Designing a minibinder against a cofilin/tropomyosin family protein

Target, a cofilin/tropomyosin family protein from Taphrinomycotina: MASESRLFSLSHDTEQLIRKFRLGGAKLGNAYISFSINKQTHAIAASAGIEQIESVDDLVDDLPDNTPRYVLLTYALQYKNDSGRKADKLALIYWIPRTASTEMATLYASAKVWFQEKCDVAKVLEIREADDLTEEFLEERLR

Starting binder, 63 residues: NPFAEMSDAEFERLYEAALKAFIQGGEDGMSPEEYERLAELLPQLVRERRRRKKKKKKKKKKR

Backbone model:
């Protein structure tokens, strides 16, 4: 009963995609991979390939309105001093919109810690409203 | 722009092939030189893919 709902998986290709994205992410600039969970198999897979962000609006535009997603994001923080120094940050966006069904919200909540560990990412940022995902939010939270 | 003459369909096929090769390259016996070239190409493909996506959205508004 509950034991099968706790078993999540990543294909070998998905594990390698995550690993290579972590190791090469800075070369990609501001970029992300969006992941979804197959409700039947509990497999977590990339919804598309690697996506470029020129602004946070690009990510907001790509998020589905009524379905959760995990988003592995590389984001270049810009320091305010004149040096122009940047720090590339890796984070997991936990997109869990208020309009998601209880079933889907529960599914993504149950896999969150496991998937964070598979991504080896320290920062998880929960977003329930599209309007909350802004450049200011990222700049504040990824410092 | 080395991709300027590719149609969107041709470009998407190139992107998908490059991504697959990048994910699988070390396991399929790809030479280190080939893999390095692929790793240098992929960021260019990712940027171009987004540019094409944004151009489609702007065309809708202008016309």
């Amino acid at each position: 009963m509950a034991s099968e709902s706790r078993l999540f998986s990543l294909s070998h290709d998905t594990e390698q995609l995550i690993r290579k994205f972590r190791l090469g992410g800075a070369k990609l600039g501001n970029a992300y991979i969006s992941f979804s969970i197959n409700k039947q198999t509990h497999a977590i897979a990339a919804s598309a390939g690697i996506e470029q962000i020129e602004s946070v609006d690009d990510l907001v535009d790509d998020l589905p309105d009524n379905t959760p997603r995990y988003v592995l994001l590389t984001y270049a923080l810009q320091y305010k001093n004149d040096s122009g120094r940047k720090a590339d940050k890796l984070a997991l966006i936990y997109w869990i919109p208020r309009t998601a069904s209880t079933e889907m919200a529960t599914l993504y909540a149950s896999a969150k810690v496991w998937f964070q560990e598979k991504c080896d990412v320290a920062k998880v940022l929960e977003i329930r409203e599209a309007d909350d995902l802004t450049e200011e939010f990222l700049e504040e939270r990824l410092r | 722009n080395p991709f300027a003459e590719m149609s969107d369909a041709e470009f998407e096929r190139l992107y998908e092939a490059a991504l697959k090769a990048f994910i699988q390259g070390g396991e399929d016996g790809m030479s280190p030189e080939e893999y390095e070239r692929l790793a240098e190409l992929l960021p260019q493909l990712v940027r171009e893919r987004r540019r094409r996506k944004k151009k489609k959205k702007k065309k809708k508004k202008k016309r």

The site has a partly nonpolar area around target Leu17, Leu28 and Ile50, bordered by the polar His12, Asp13, Gln16 and Lys20. Nearby is an acidic patch made of target Glu51, Glu54, Asp58, Asp61 and Asp62. The binder's first helix lies against target Ile50 and the helix carrying Leu17. Its second helix runs past target Leu28 and Gln52 and presents arginines and lysines to the acidic patch.

All structures and binding effects here are computed, not measured, and may be mistaken. Each variant is built on and compared with the parent, meaning the best design up to that point.

1. V46L changes a valine in the binder's second helix that rests against target Ile50 and Gln52. Predicted affinity for the target improves. Leu46 keeps those contacts and also reaches target Leu28, while binder Phe22 gains contact with target Ile50 and binder Tyr15 slips off target Gly49. The longer side chain probably fills the space between the target's nonpolar residues more completely. This variant becomes the parent.

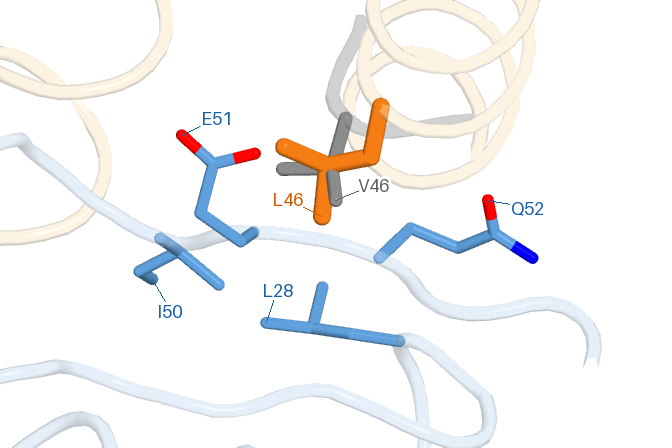
V46L beside target Leu28, Ile50, Glu51 and Gln52, with the old side chain in gray, the new one in orange and target residues in blue. Throughout, dashed lines are the polar contacts of just the one model drawn; the description keeps to bonds found in a majority of the models.

2. L19V+L46K replaces two binder leucines: Leu19 touches target Ile50, and Leu46 touches target Leu28, Ile50 and Gln52. With these changes, predicted binding comes out far weaker than for the parent. The variant has no reliable placement on the target, so its contacts cannot be read. Lysine would put a charge among nonpolar side chains, and valine may be too short to reach target Ile50; either could be responsible. The parent stays.

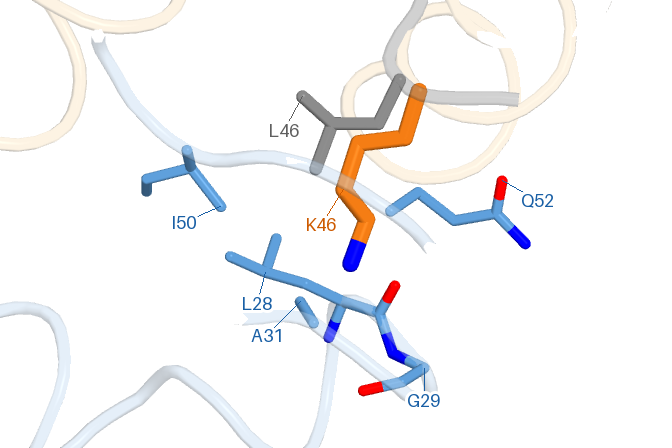
L46K, laid onto the parent's pose, near target Leu28, Ile50 and Gln52.

3. I23K+E27Q alters the first helix, where binder Ile23 lies against target Gln16 and Leu17 and binder Glu27 hydrogen-bonds to target Gln16. The binder bearing this pair is predicted to stick far worse than the parent. Again the model cannot settle on a bound arrangement. A lysine at 23 would sit close to target Leu17 and the like-charged Lys20, which seems unfavorable, but the lost charge at 27 may also matter. Both changes are dropped.

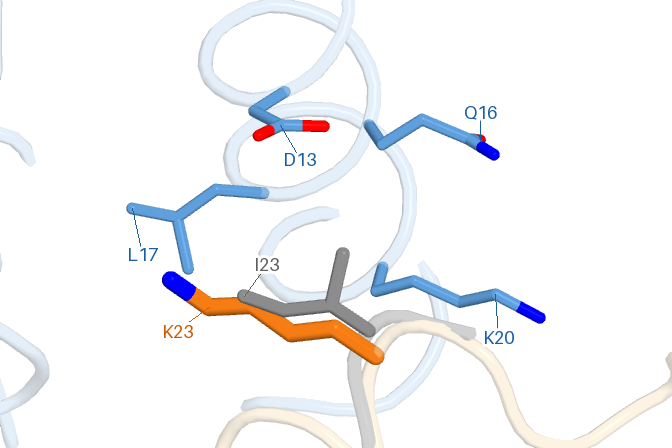
I23K, laid onto the parent's pose, near target Asp13, Gln16, Leu17 and Lys20.

4. F22Y+I23V changes binder Phe22, which contacts target Lys20 and Ile50, and binder Ile23, which contacts target Gln16 and Leu17. Introducing the pair brings a predicted improvement in binding. Tyr22 retains the ring's contacts and hydrogen-bonds to the backbone of target Lys20. Val23 holds on to target Gln16 and Leu17 and also meets Asp13. The added polar group and the smaller neighbor may let the helix seat more closely, though their separate shares are unknown. Both are carried forward.

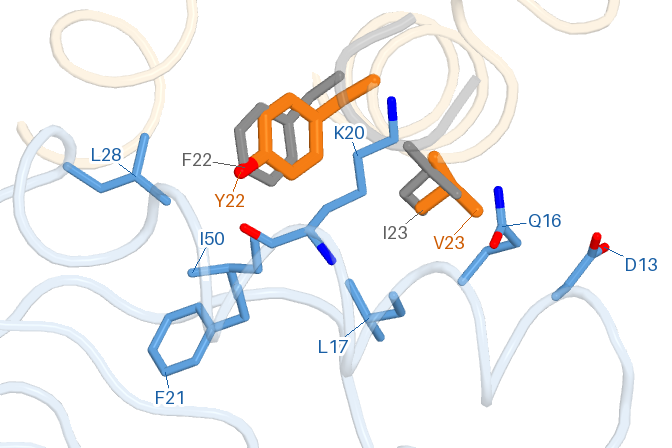
F22Y+I23V among target Asp13, Gln16, Leu17, Lys20, Leu28 and Ile50.

5. K57R changes a lysine in the loop after the binder's second helix, where it forms a salt bridge with target Asp61. Predicted affinity rises. Arg57 lies against target Asp61, hydrogen-bonds to its backbone and forms a salt bridge with target Asp62. Binder Arg49 also gains a hydrogen bond to the backbone of target Ala48, although binder Tyr22 and Val23 give up some contacts. Arginine's broad guanidinium group can engage several acceptors at once, which probably suits this cluster of acids. The change joins the parent.

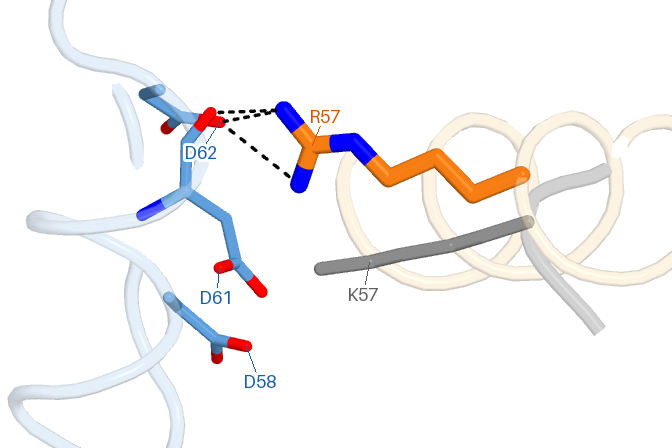
K57R beside target Asp58, Asp61 and Asp62.

6. L42E+R50F falls in the second helix. Binder Leu42 rests on target Leu28, while binder Arg50 forms salt bridges with target Glu51 and Asp62, hydrogen-bonds to the backbone of Gln52 and touches Asp58. With this pair, computed binding is far weaker than for the parent. Glu42 only grazes target Leu28, and binder Pro43 loses its contact there. Phe50 lies along target Gln52, Ile53, Glu54 and Asp58 but cannot replace the arginine's polar bonds. Each change plausibly mismatches its surroundings, with a charge facing a leucine and a nonpolar ring facing acids. Neither is kept.

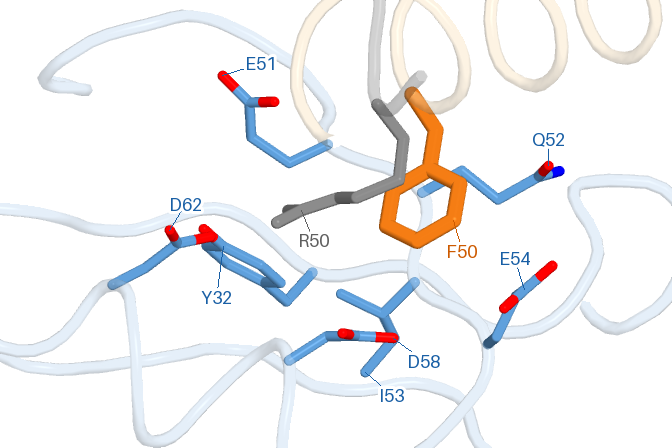
R50F near target Glu51, Gln52, Ile53, Glu54, Asp58 and Asp62.

7. L42P changes only the binder's Leu42, which sits against target Leu28. The binder bearing it is predicted to stick worse than the parent. Pro42 makes no lasting contact, binder Pro43 and Leu46 also leave target Leu28, and binder Tyr35 loses its hydrogen bond to target Lys20. Proline lacks leucine's reach and may distort the helix, which would explain why the neighbors are affected. Leu42 stays.

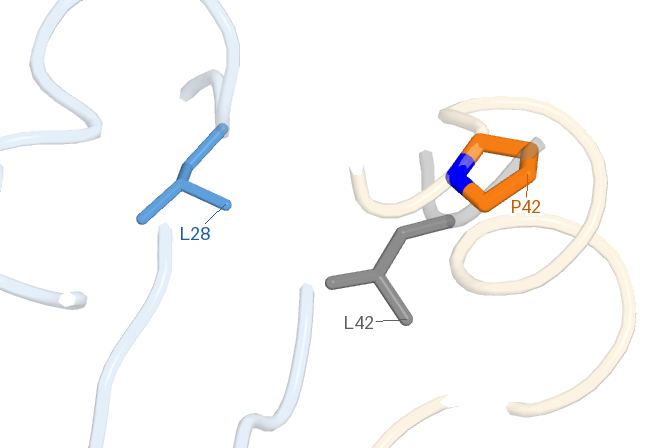
L42P next to target Leu28.

8. K53F replaces a lysine in the binder's second helix that forms salt bridges with target Glu51 and Asp62. Introducing it gives a predicted decline in binding. Phe53 just brushes target Asp62, and farther along the helix binder Leu42 and Leu46 lose contact with target Leu28. A few contacts appear elsewhere, including a salt bridge from binder Arg57 to target Asp61. They apparently do not make up for removing a positive charge from the acidic patch, and the parent is unchanged.

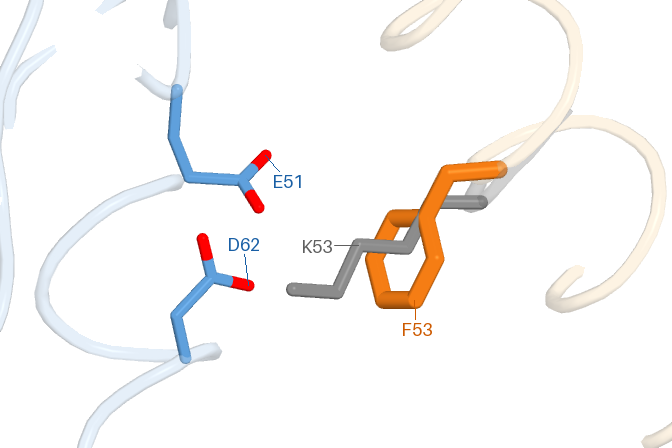
K53F near target Glu51 and Asp62.

9. E27D shortens the binder's Glu27, which hydrogen-bonds to target His12 and Gln16 and also lies against Gln16. Predicted affinity is maintained at about the parent's level. Asp27 keeps the bond to target Gln16 and trades His12 for a salt bridge with target Arg19, while binder Tyr35 loses its bond to target Lys20. This polar edge seems to offer partners for an acid of either length. With no clear gain, the parent keeps Glu27.

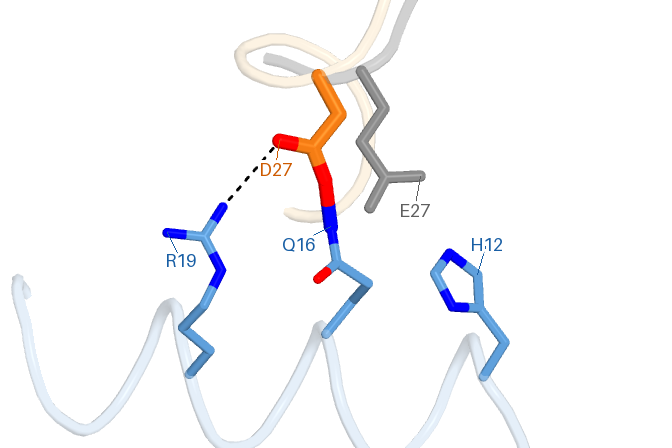
E27D beside target His12, Gln16 and Arg19.

10. Y35E+L46M changes binder Tyr35, which hydrogen-bonds to target Lys20, and binder Leu46, which contacts target Leu28, Ile50 and Gln52. With both in place, modelled binding comes out far weaker than for the parent. Glu35 finds no stable partner, whereas Met46 touches the same residues that leucine did. The contacts do not explain so large a drop, since the Tyr35 bond also disappears in variant 9 at no evident cost. Losing the aromatic ring or adding a more flexible side chain at 46 might contribute. The pair is discarded.

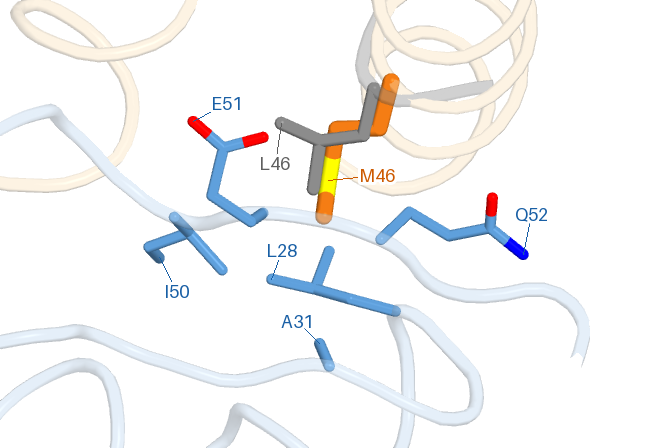
L46M among target Leu28, Ala31, Ile50, Glu51 and Gln52.

11. L42D puts a short acid in place of the binder leucine that touches target Leu28. This binder is expected to stick far worse than the parent. Asp42 has no persistent contact with the target. Binder Pro43 loses target Leu28, binder Leu46 loses target Ile50, and the bond from binder Tyr35 to target Lys20 goes too. Glutamate, proline and aspartate at 42 all fail to cover target Leu28, suggesting that this position needs a nonpolar side chain with some reach. The leucine is retained.

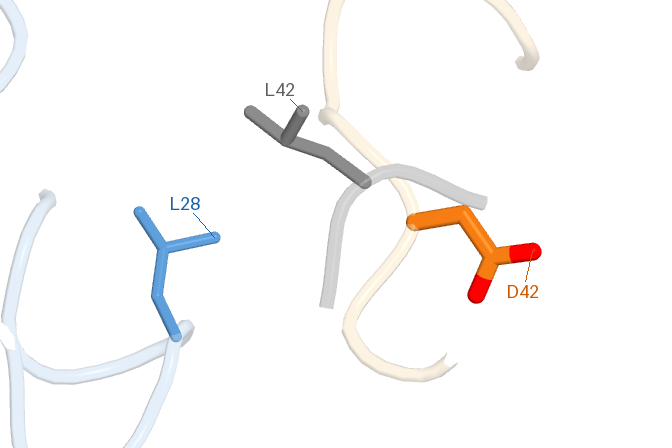
L42D next to target Leu28.

12. R57W replaces the binder's loop arginine, which contacts target Asp61 and its backbone and forms a salt bridge with target Asp62. Introducing it leads to a decline in predicted binding. Trp57 does not engage the target consistently, and the rest of the interface keeps its contacts. The loss therefore looks local: a large neutral ring offers the aspartates little compared with a positive charge. Arg57 remains.

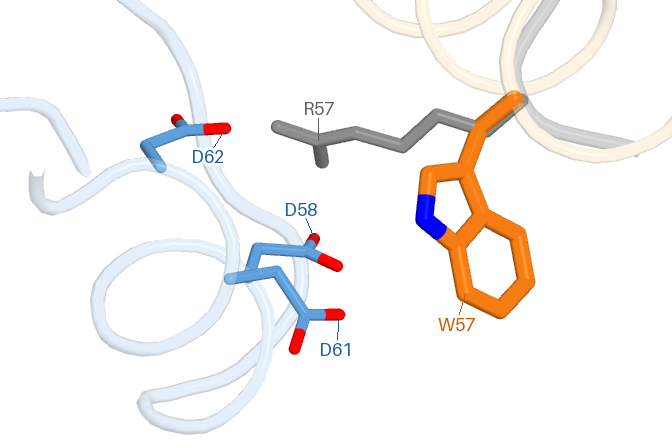
R57W near target Asp58, Asp61 and Asp62.

13. V23Y enlarges the binder's Val23, which is tucked against target Gln16 and Leu17. Predicted affinity worsens greatly. Tyr23 touches only target Leu17. At a distance, binder Leu42 loses target Leu28, binder Arg49 loses its bond to target Ala48, and binder Arg57 switches its salt bridge from target Asp62 to Asp61. The ring is probably too bulky for a spot that accepts valine or isoleucine, and may shift the whole binder. The parent keeps Val23.

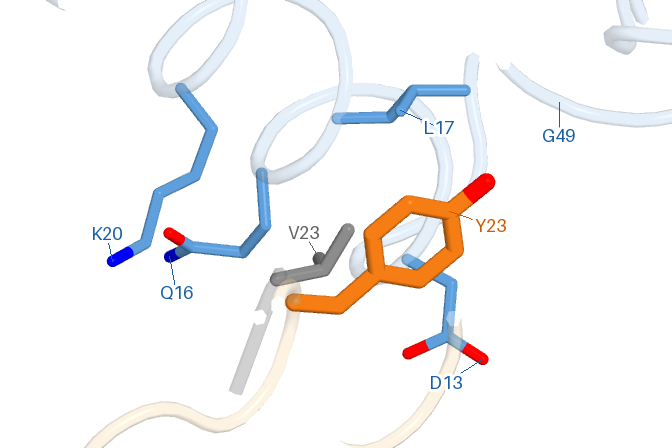
V23Y beside target Asp13, Gln16, Leu17 and Lys20.

14. A39V+P43A changes two residues of the second helix: binder Ala39 has no regular contact with the target, and binder Pro43 touches target Leu28. With this pair, predicted binding comes out stronger than for the parent. Val39 lightly touches target Lys27 and Leu28, and Ala43 keeps the contact with Leu28. Binder Tyr22 now reaches target Leu28 and Ile50 and hydrogen-bonds to the backbone of Lys20, while binder Tyr35 loses its bond to that lysine. Removing proline may make the helix more regular, and valine adds nonpolar surface, but neither change is tested alone. Both enter the parent.

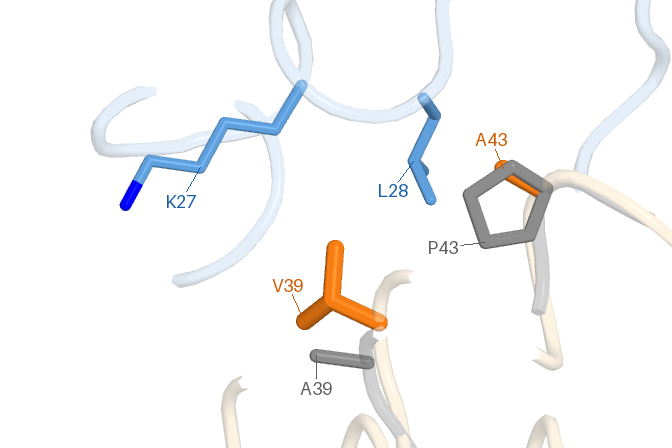
A39V+P43A beside target Lys27 and Leu28.

15. Q24H+R47K changes binder Gln24, which only skims target Asp13, and binder Arg47, which rests against target Gln52. The binder bearing both is predicted to stick about as well as the parent. His24 hydrogen-bonds to target Asp13, and Lys47 has only faint contact with target Gln52. A small gain and a small loss may cancel, or both changes may matter little. The parent stands.

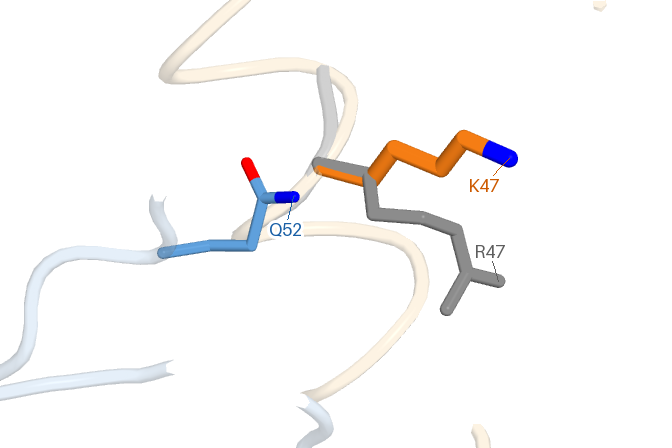
R47K next to target Gln52.

16. Q24H now comes alone, again replacing the binder glutamine that is in marginal contact with target Asp13. Introducing it gives no clear shift in predicted binding. His24 forms the same hydrogen bond to target Asp13, which perhaps adds little because water competes for such polar groups. Taken with variant 15, this suggests that R47K is also close to neutral. Gln24 stays.

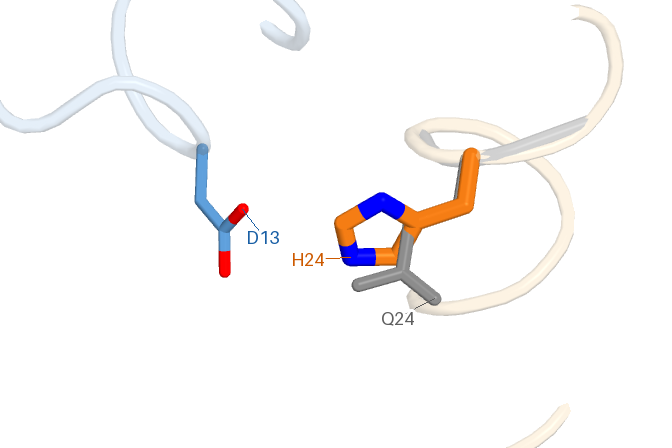
Q24H next to target Asp13.

17. E36K+L46K changes binder Glu36, which has no sustained contact with the target, and binder Leu46, which lies against target Leu28 and Ile50. Predicted affinity falls sharply. No dependable bound structure emerges. Both variants containing L46K end this way, so a charge among the target's nonpolar residues is the likeliest cause, although each carries a second change. The pair is not adopted.

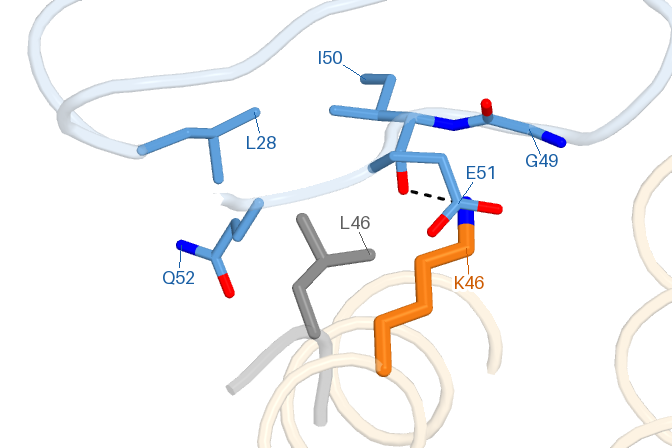
L46K near target Leu28, Gly49, Ile50, Glu51 and Gln52.

The best design is variant 14, which carries F22Y+I23V+A39V+P43A+V46L+K57R relative to the start. It is predicted to bind far better than the starting binder, and its interface is modelled with confidence.

Final binder: NPFAEMSDAEFERLYEAALKAYVQGGEDGMSPEEYERLVELLAQLLRERRRRKKKKRKKKKKR

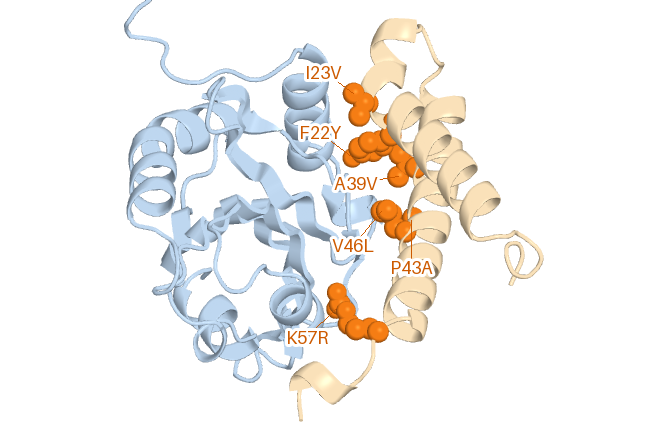
The final complex, with the target in pale blue, the binder in pale orange and side chains that differ from the start as orange spheres.

On this target, the predictions favor close nonpolar coverage of Leu17, Leu28 and Ile50. Binder Leu42 and Leu46 are central to it, with support from Leu19, Tyr22 and Val23. Leucine does better than valine at binder position 46, and position 23 suits a compact branched side chain. Tyr22 is favored together with Val23, and Val39 together with Ala43.

At the acidic patch, the predictions favor positive side chains. Binder Arg49, Arg50, Lys53, Lys54 and Arg57 supply the salt bridges, and arginine outperforms lysine at 57. The polar margins look more tolerant, accepting glutamine or histidine at binder position 24, glutamate or aspartate at 27, and arginine or lysine at 47.

The predictions argue against proline or an acid at binder position 42, a bulky ring at 23, and aromatic replacements for the charges at 53 and 57. Lysine at 23 or 46 and phenylalanine at 50 also look best avoided, though that evidence comes only from paired changes.